# Mutating a nanobody against a STAS domain protein

The target was a STAS domain-containing protein from Trebonia sp., or possibly one domain of it: MNTDPPSTGSDSLAFSVSREAGYAVLSVAGNIDTGTEQRFRDALASVLAHGAPRIVVDLSRVAFMSSAGVGVLMGVRRVLADAGGSLVLASPHGEVAQVLSITGVAEVIPVAASVADAVAALGS

The starting binder was a 114-residue nanobody: QVQLVETGGGLVQPGGSLRLSCTASGFTLSNNALTWYRQAPGKQRELVAVIGSYDGSTNYTDSVRGRFTISRDNTKNMVYLQMNSLKPEDTAVYYCNVFGSDSWGQGTQVTVSS

Predicted complex (target, then binder):
């Protein structure tokens, strides 16, 4: 890889999944933009295909989110709601937190300061 | 131009089976996660099944688990929903969709009635 580690490297988007009873945490590192939107969508679909429709997306290592990423989150929220589940976002920061606020995502998808708080919010 | 087309619906007696098909023109389904939804008269559209993009993992809403099977055939660019042991409660218009998309086709009607 010819880029610095994640300032969230212009050429990669990385995921890891922690599965628990009744929910999963998808941890994301990198930039969520038009070029990575498909991979972000695919990661969320995989989480749903392997477990309960209750998902936390950990954004603590996401440096950038474009309107394409917002679109993915809104579409996935609808899918999870239609499956009787829910979506909660954890630990957005910097410009990502600002994007979620300005676009109105935070009005319809719960946003928590930590993964632990996000997991608690899934129960509500 | 992307269009998803659902076919295979029809009238069937309780306990019967149908196989729904989903295909796309101008778009390759093989690297996309796909969903099936249904909408009964007067009800909200509900998720029925999902198939993942790469590993073929599947999941189902509880009311159809064990009776319905989602699958794909990448050589034919098709996604299927095999519906067995059909019940009157399964009567609905069925839609396939790319996971997370709000672009919908016309759907295919399934009617389970004696």
């Amino acid at each position: 890889m010819n880029t610095d580690p994640p300032s969230t490297g212009s050429d990669s988007l990385a995921f890891s999944v922690s599965r628990e009873a009744g929910y999963a945490v998808l941890s994301v590192a990198g930039n969520i933009d038009t070029g990575t939107e498909q991979r972000f969508r695919d990661a969320l679909a995989s989480v749903l295909a392997h477990g309960a429709p209750r998902i936390v997306v950990d954004l603590s290592r996401v440096a950038f989110m474009s309107s394409a990423g917002v679109g993915v989150l809104m579409g996935v929220r609808r899918v999870l709601a239609d499956a009787g589940g829910s979506l909660v976002l954890a630990s957005p920061h910097g410009e990502v937190a600002q994007v979620l606020s300005i676009t109105g995502v935070a009005e319809v998808i719960p946003v928590a300061a930590s993964v632990a708080d996000a997991v608690a919010a899934l129960g509500s | 131009q992307v269009q998803l087309v659902e076919t295979g619906g029809g009238l069937v007696q309780p306990g019967g089976s149908l196989r729904l098909s989903c295909t796309a023109s101008g778009f390759t389904l093989s690297n996309n996660a796909l969903t099936w939804y249904r909408q009964a008269p007067g009800k909200q559209r509900e998720l029925v099944a999902v198939i993942g993009s790469y590993d073929g993992s599947t999941n189902y809403t509880d009311s159809v688990r064990g009776r319905f099977t989602i699958s794909r055939d990448n050589t034919k660019n098709m996604v299927y929903l095999q519906m067995n042991s059909l019940k009157p409660e399964d009567t609905a218009v069925y839609y396939c969709n790319v996971f997370g998309s709000d672009s919908w086709g016309q759907g295919t009607q399934v009617t389970v009635s004696s």

The site was largely helical, spanning target residues Q38 to G51 and V72 to A83. The binder's CDR2 lay along the first stretch, framework residues Y37 and L47 met the second, and CDR3 reached both. Numbering is sequential along each chain, not by an antibody scheme. All structures and mutational effects were computed, not measured.

## Round 1: N32Y and D55M

Binder N32, in CDR1, grazed target Q38, while D55, in CDR2, hydrogen-bonded to target H50. With N32Y and D55M, computed binding went down. Y32 still only brushed Q38, M55 made no lasting contact, and binder Y54 left target D42. Methionine cannot reproduce aspartate's hydrogen bond, a plausible but unisolated cause.

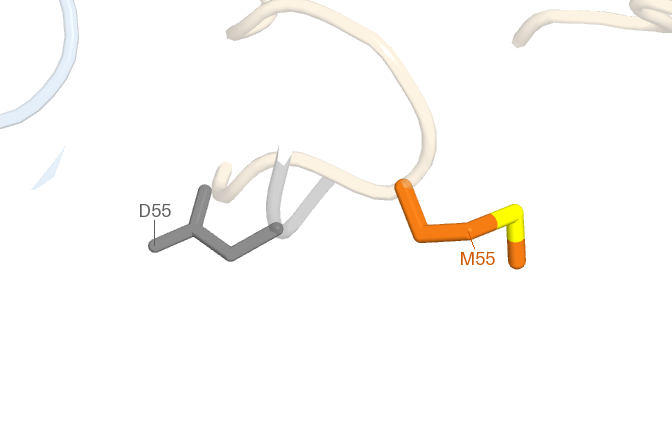
D55M, with the old binder laid onto the new pose and no target residue near enough to draw; close-ups show old side chains gray, new ones orange and target residues blue. In every panel, a dashed line is a polar contact in that particular model; the text goes by what most predictions agree on, which may be fewer bonds.

## Round 2: V50N and D55E

V50N changed a CDR2 valine resting against target L48 and A49, and D55E lengthened the binder's partner for H50. Predicted binding was greatly reduced, and the nanobody could not be placed reliably. A polar amide probably suited that nonpolar patch poorly, although either mutation could have been responsible.

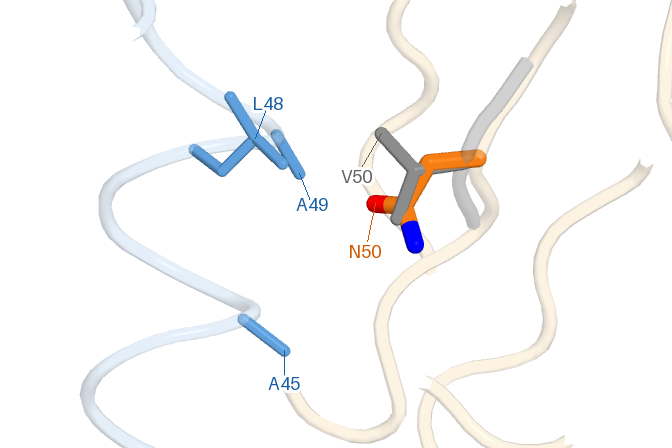
V50N, laid onto the earlier pose, with target A45, L48 and A49.

## Round 3: D55T

D55T alone replaced the carboxylate bonded to target H50 with a hydroxyl and a methyl group. It was predicted to weaken binding severely, leaving the pose uncertain. Short, branched and uncharged, threonine presumably could not engage the histidine as aspartate had.

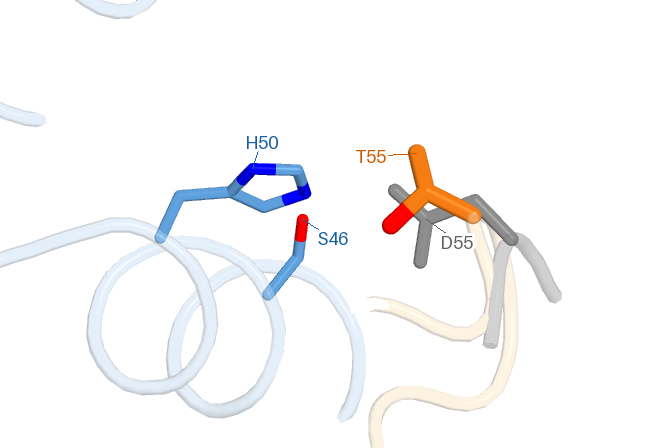
D55T, laid onto the earlier pose, with target S46 and H50.

## Round 4: G100A

G100A added a methyl group in CDR3, where glycine had skimmed target G75, R78 and V79. Computed binding went up, making this the best design so far. A100 nestled against target G75 and V76, and its backbone hydrogen-bonded to R41. The methyl probably filled a small hollow beside the target's glycine, outweighing losses that included the binder's hydrogen bonds from Y54 to D42 and from D55 to H50.

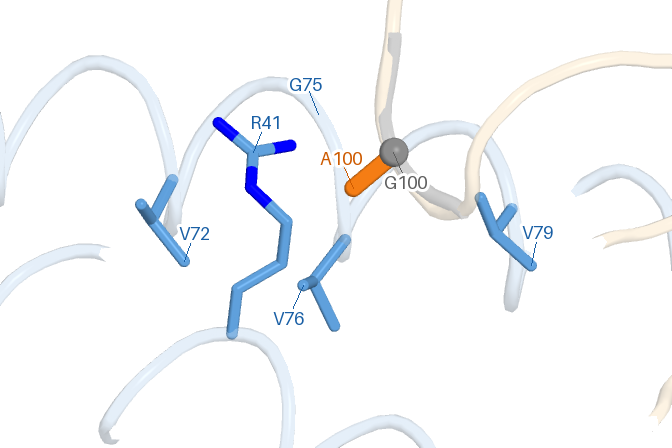
G100A with target R41, V72, G75, V76 and V79.

## Round 5: N59D

Binder N59, in CDR2, hydrogen-bonded to the backbone of target L48 and G51 and touched A49. With N59D, predicted binding fell sharply. D59 bonded instead to target S46 and H50, while still touching A49. An amide can donate hydrogen bonds to backbone carbonyls and a carboxylate cannot, which may explain why the new partners were poor compensation.

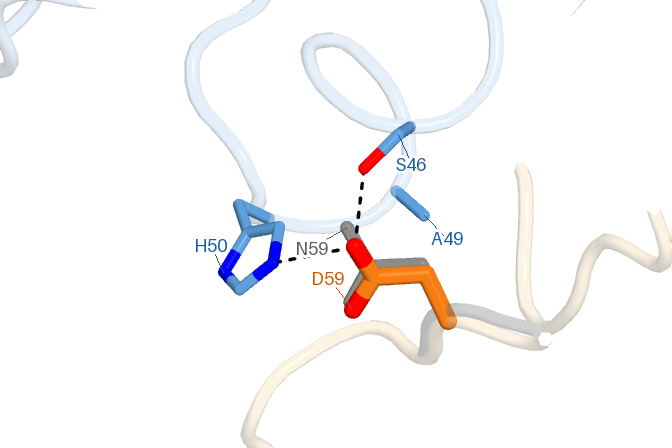
N59D, with the old binder laid onto the new pose, beside target S46, A49 and H50.

## Round 6: N32Y and S57A

N32Y enlarged the binder residue at the edge of target Q38, and S57A removed the hydroxyl from a CDR2 serine lying against H50. Predicted binding was improved, and both mutations joined G100A in the best design so far. Y32 now rested on Q38, and A57 touched both A49 and H50. Binder Y37 also gained a hydrogen bond to target D82, while N59 lost its bond to G51. Closer nonpolar contact may have helped, but neither mutation was tested alone.

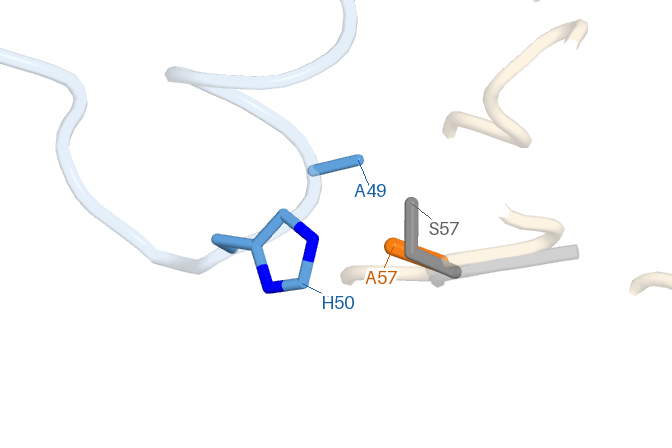
S57A with target A49 and H50.

## Round 7: S53H and D55G

At this stage, CDR2 residue S53 hydrogen-bonded to target D42, and D55 to target S46 and H50. S53H with D55G was predicted to weaken binding. H53 leaned on D42 without the hydrogen bond, and G55 had no persistent contact. Removing the aspartate was a likely cost, given round 3, though the histidine may have contributed.

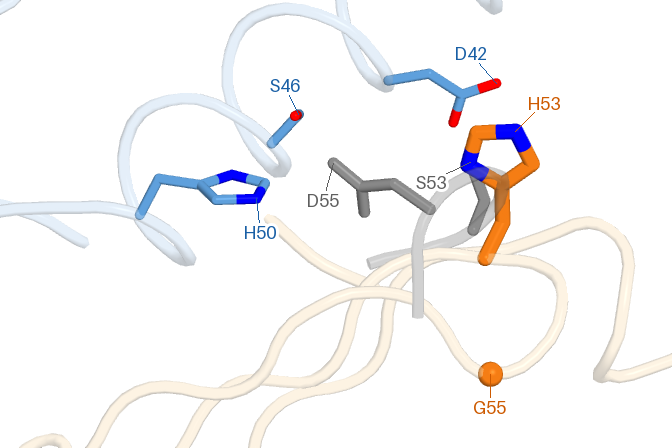
S53H and D55G with target D42, S46 and H50.

## Round 8: A33V and F99K

A33V enlarged a CDR1 residue just within reach of target D42 and A45. F99K replaced the CDR3 ring that lay among target L44, A45, L48, V76 and V79. Computed binding went down steeply, and no dependable pose emerged. Putting a charge into this hydrophobic patch was probably the main problem, although crowding by valine could not be excluded.

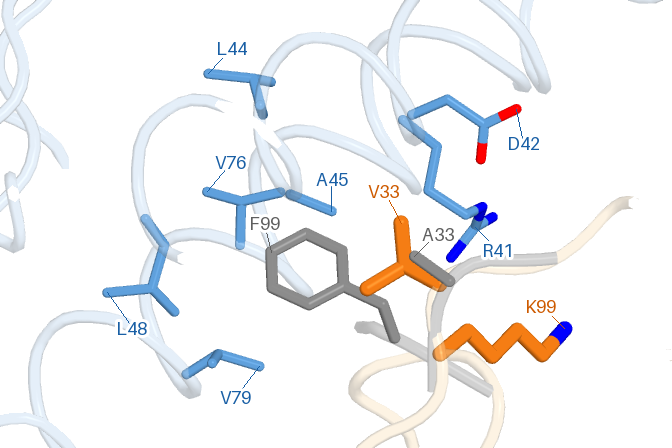
F99K and A33V, laid onto the earlier pose, with target R41, D42, L44, A45, L48, V76 and V79.

## Round 9: V98T

Binder V98, in CDR3, made only glancing contact with target R41. V98T, which kept the shape but added polarity, reduced predicted binding. T98 had no regular target contact, and the hydrogen bonds from binder Y37 to D82 and S53 to D42 disappeared. The effect may have been indirect, with valine helping to support the loop.

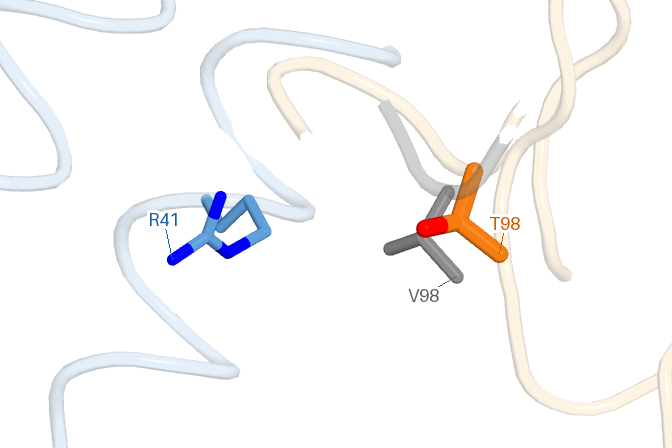
V98T with target R41.

## Round 10: V50T and S101I

V50T placed a hydroxyl where valine met target L48 and A49, while S101I enlarged a CDR3 serine on the fringe of target R41. Together they were predicted to weaken binding greatly, and the complex had no well-defined arrangement. As in round 2, polarity at position 50 was a reasonable suspect, but a second mutation again clouded the inference.

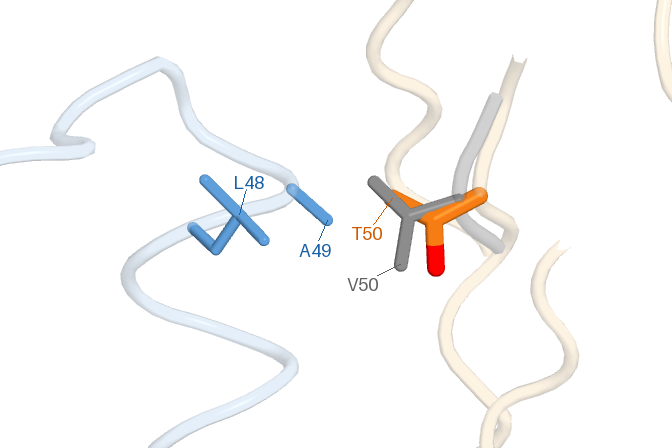
V50T, laid onto the earlier pose, with target L48 and A49.

## Round 11: A100P

A100P altered the binder residue that fitted against target G75 and V76 and bonded through its backbone to R41. Predicted binding was much reduced. The pose shifted, and P100 touched the same residues without the hydrogen bond. Binder L47 came against target L48 and A49, while Y32 left Q38 and Y37 left D82. Proline's bulk and constrained backbone probably did not fit the space that alanine had occupied.

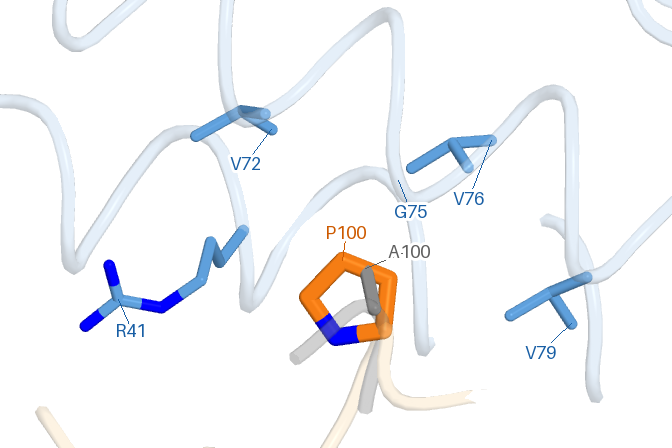
A100P with target R41, V72, G75, V76 and V79.

## Round 12: G52A and A100V

G52A added a methyl to a CDR2 glycine that brushed target A49, and A100V enlarged the side chain facing G75 and V76. Computed binding dropped heavily. A52 touched target S46, while V100, like proline, contacted R41, G75 and V76 but lacked the backbone hydrogen bond. This suggested a tight size limit at position 100, although G52A may have shared the cost.

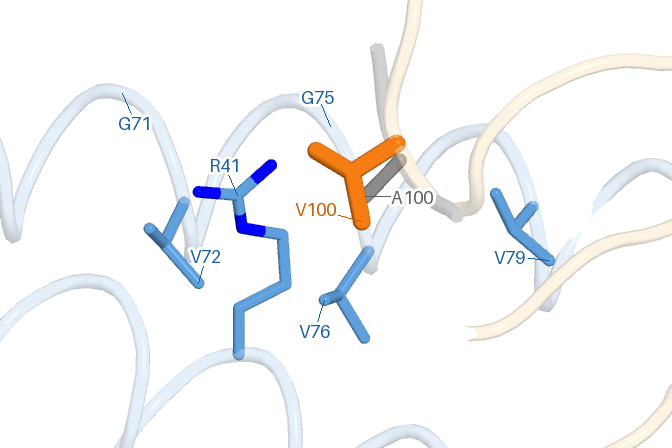
A100V with target R41, G71, V72, G75, V76 and V79.

## Round 13: S53E and F99N

S53E changed the binder serine bonded to target D42, and F99N changed the ring set between target L44, L48, V76 and V79. Predicted binding was far lower, with no trustworthy placement of the nanobody. Glutamate would be expected to repel D42, and asparagine would cover the hydrophobic patch poorly, so either could have accounted for the result.

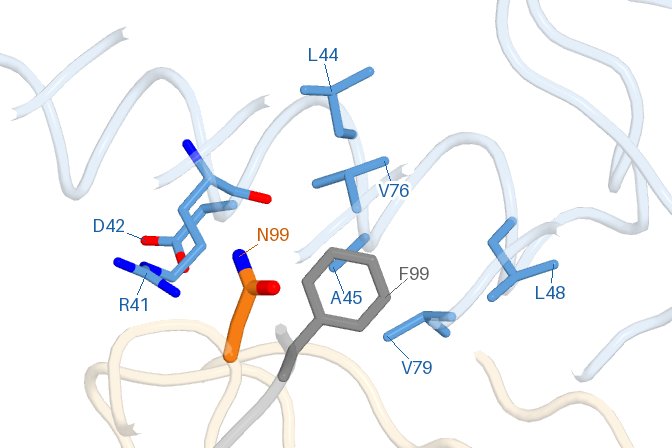
F99N, laid onto the earlier pose, with target R41, D42, L44, A45, L48, V76 and V79.

## Round 14: S53I and Y54I

S53I and Y54I put isoleucines in CDR2, where serine had hydrogen-bonded to target D42 and tyrosine had lain against D42 and S46. The pair was predicted to strengthen binding and was carried into the best design so far. Both isoleucines rested on D42. At target D82, binder R45 formed a salt bridge and L47 a backbone hydrogen bond, while Y37 lost its bond; binder N59 also regained target G51. Nonpolar side chains are unexpected partners for aspartate, so the benefit may have come from these wider adjustments.

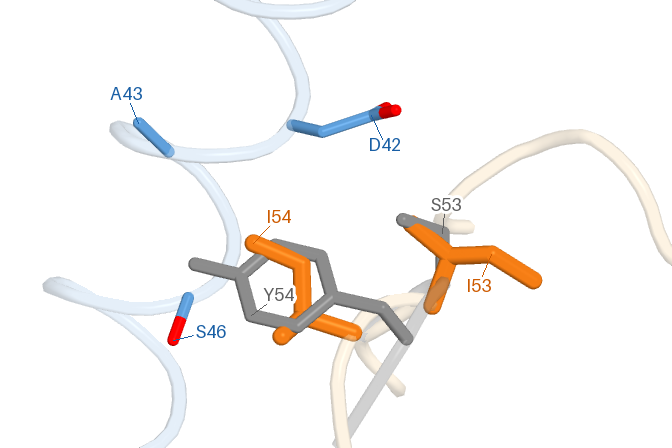
Y54I and S53I with target D42, A43 and S46.

## Round 15: D55E

D55E, this time alone, added a methylene to the binder side chain bonded to target H50. Computed binding went down by a large margin. E55 kept the charge but held no stable contact with the target, suggesting that aspartate's precise reach mattered.

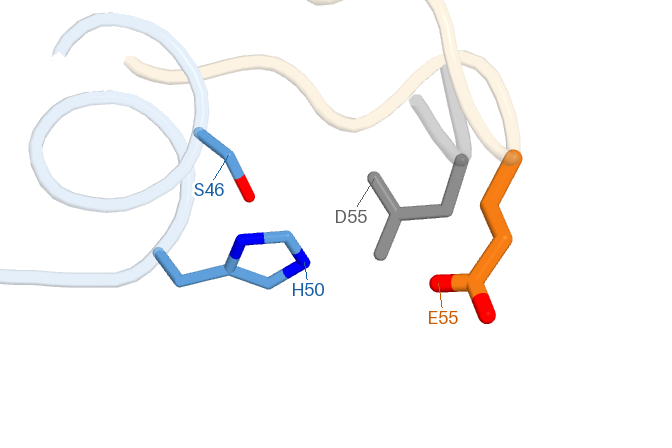
D55E with target S46 and H50.

## Round 16: T28N and I53K

T28N changed a CDR1 residue with no consistent target contact, and I53K put a positive charge where isoleucine touched target D42. Predicted binding was essentially unchanged, and neither mutation was kept. N28 remained off the interface, while K53 lay against D42 and formed a salt bridge with it. The cost of taking charged groups out of water may have offset their attraction.

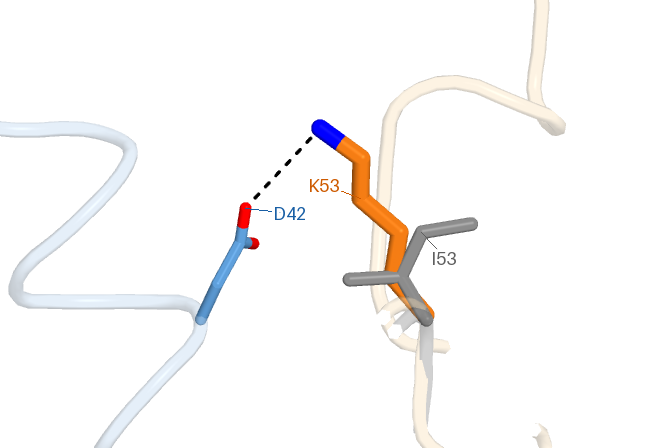
I53K with target D42.

## Round 17: I54Y and A100P

I54Y restored tyrosine at a binder position touching target D42, and A100P replaced the alanine that met R41, G75 and V76. Predicted binding was drastically reduced, and the pose could not be established. Proline had been very costly alone in round 11, so the result said little about tyrosine.

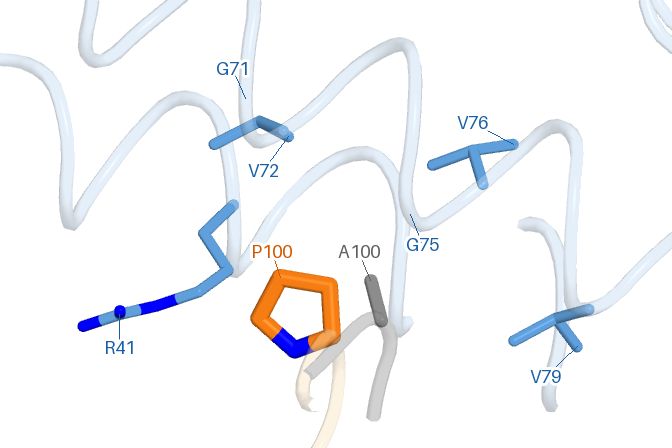
A100P with target R41, G71, V72, G75, V76 and V79.

## The final design and what the target wants

The best design overall came from round 14 and carried N32Y, S53I, Y54I, S57A and G100A. Its modelled interface was confident, and its predicted binding was far better than that of the start.

Its sequence was: QVQLVETGGGLVQPGGSLRLSCTASGFTLSNYALTWYRQAPGKQRELVAVIGIIDGATNYTDSVRGRFTISRDNTKNMVYLQMNSLKPEDTAVYYCNVFASDSWGQGTQVTVSS

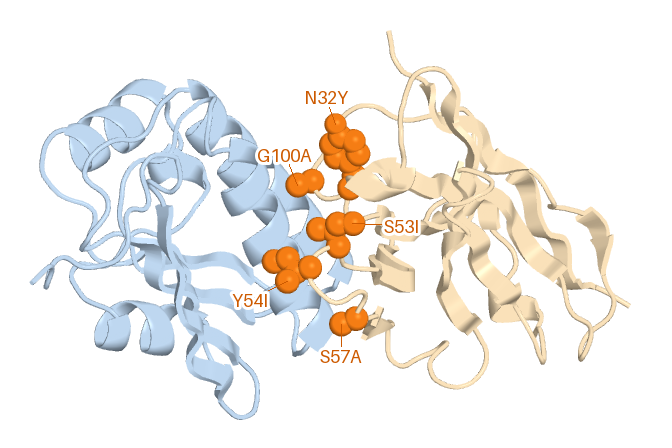
The final complex, with the target pale blue, the binder pale orange and side chains that differ from the start as orange spheres.

The predictions favored a nonpolar center, with binder F99 against target L44, A45, V76 and V79, and binder V50 against L48 and A49. Polar replacements at either position fared very badly, though always alongside another mutation. Binder position 100, facing target G75 and V76, did best with alanine, which added contact while its backbone bonded to R41.

Around this center, the predictions favored specific polar groups: binder D55 for target H50, and N59 for the backbone of L48 and G51. Framework residues Y37, R45 and L47 met target D82 but were never varied. Binder Y32, I53, I54 and A57 were favored only in pairs, and lysine appeared to serve about as well as isoleucine at 53.

The clearest changes to avoid, each predicted to weaken binding on its own, were threonine or glutamate at 55, aspartate at 59, threonine at 98 and proline at 100.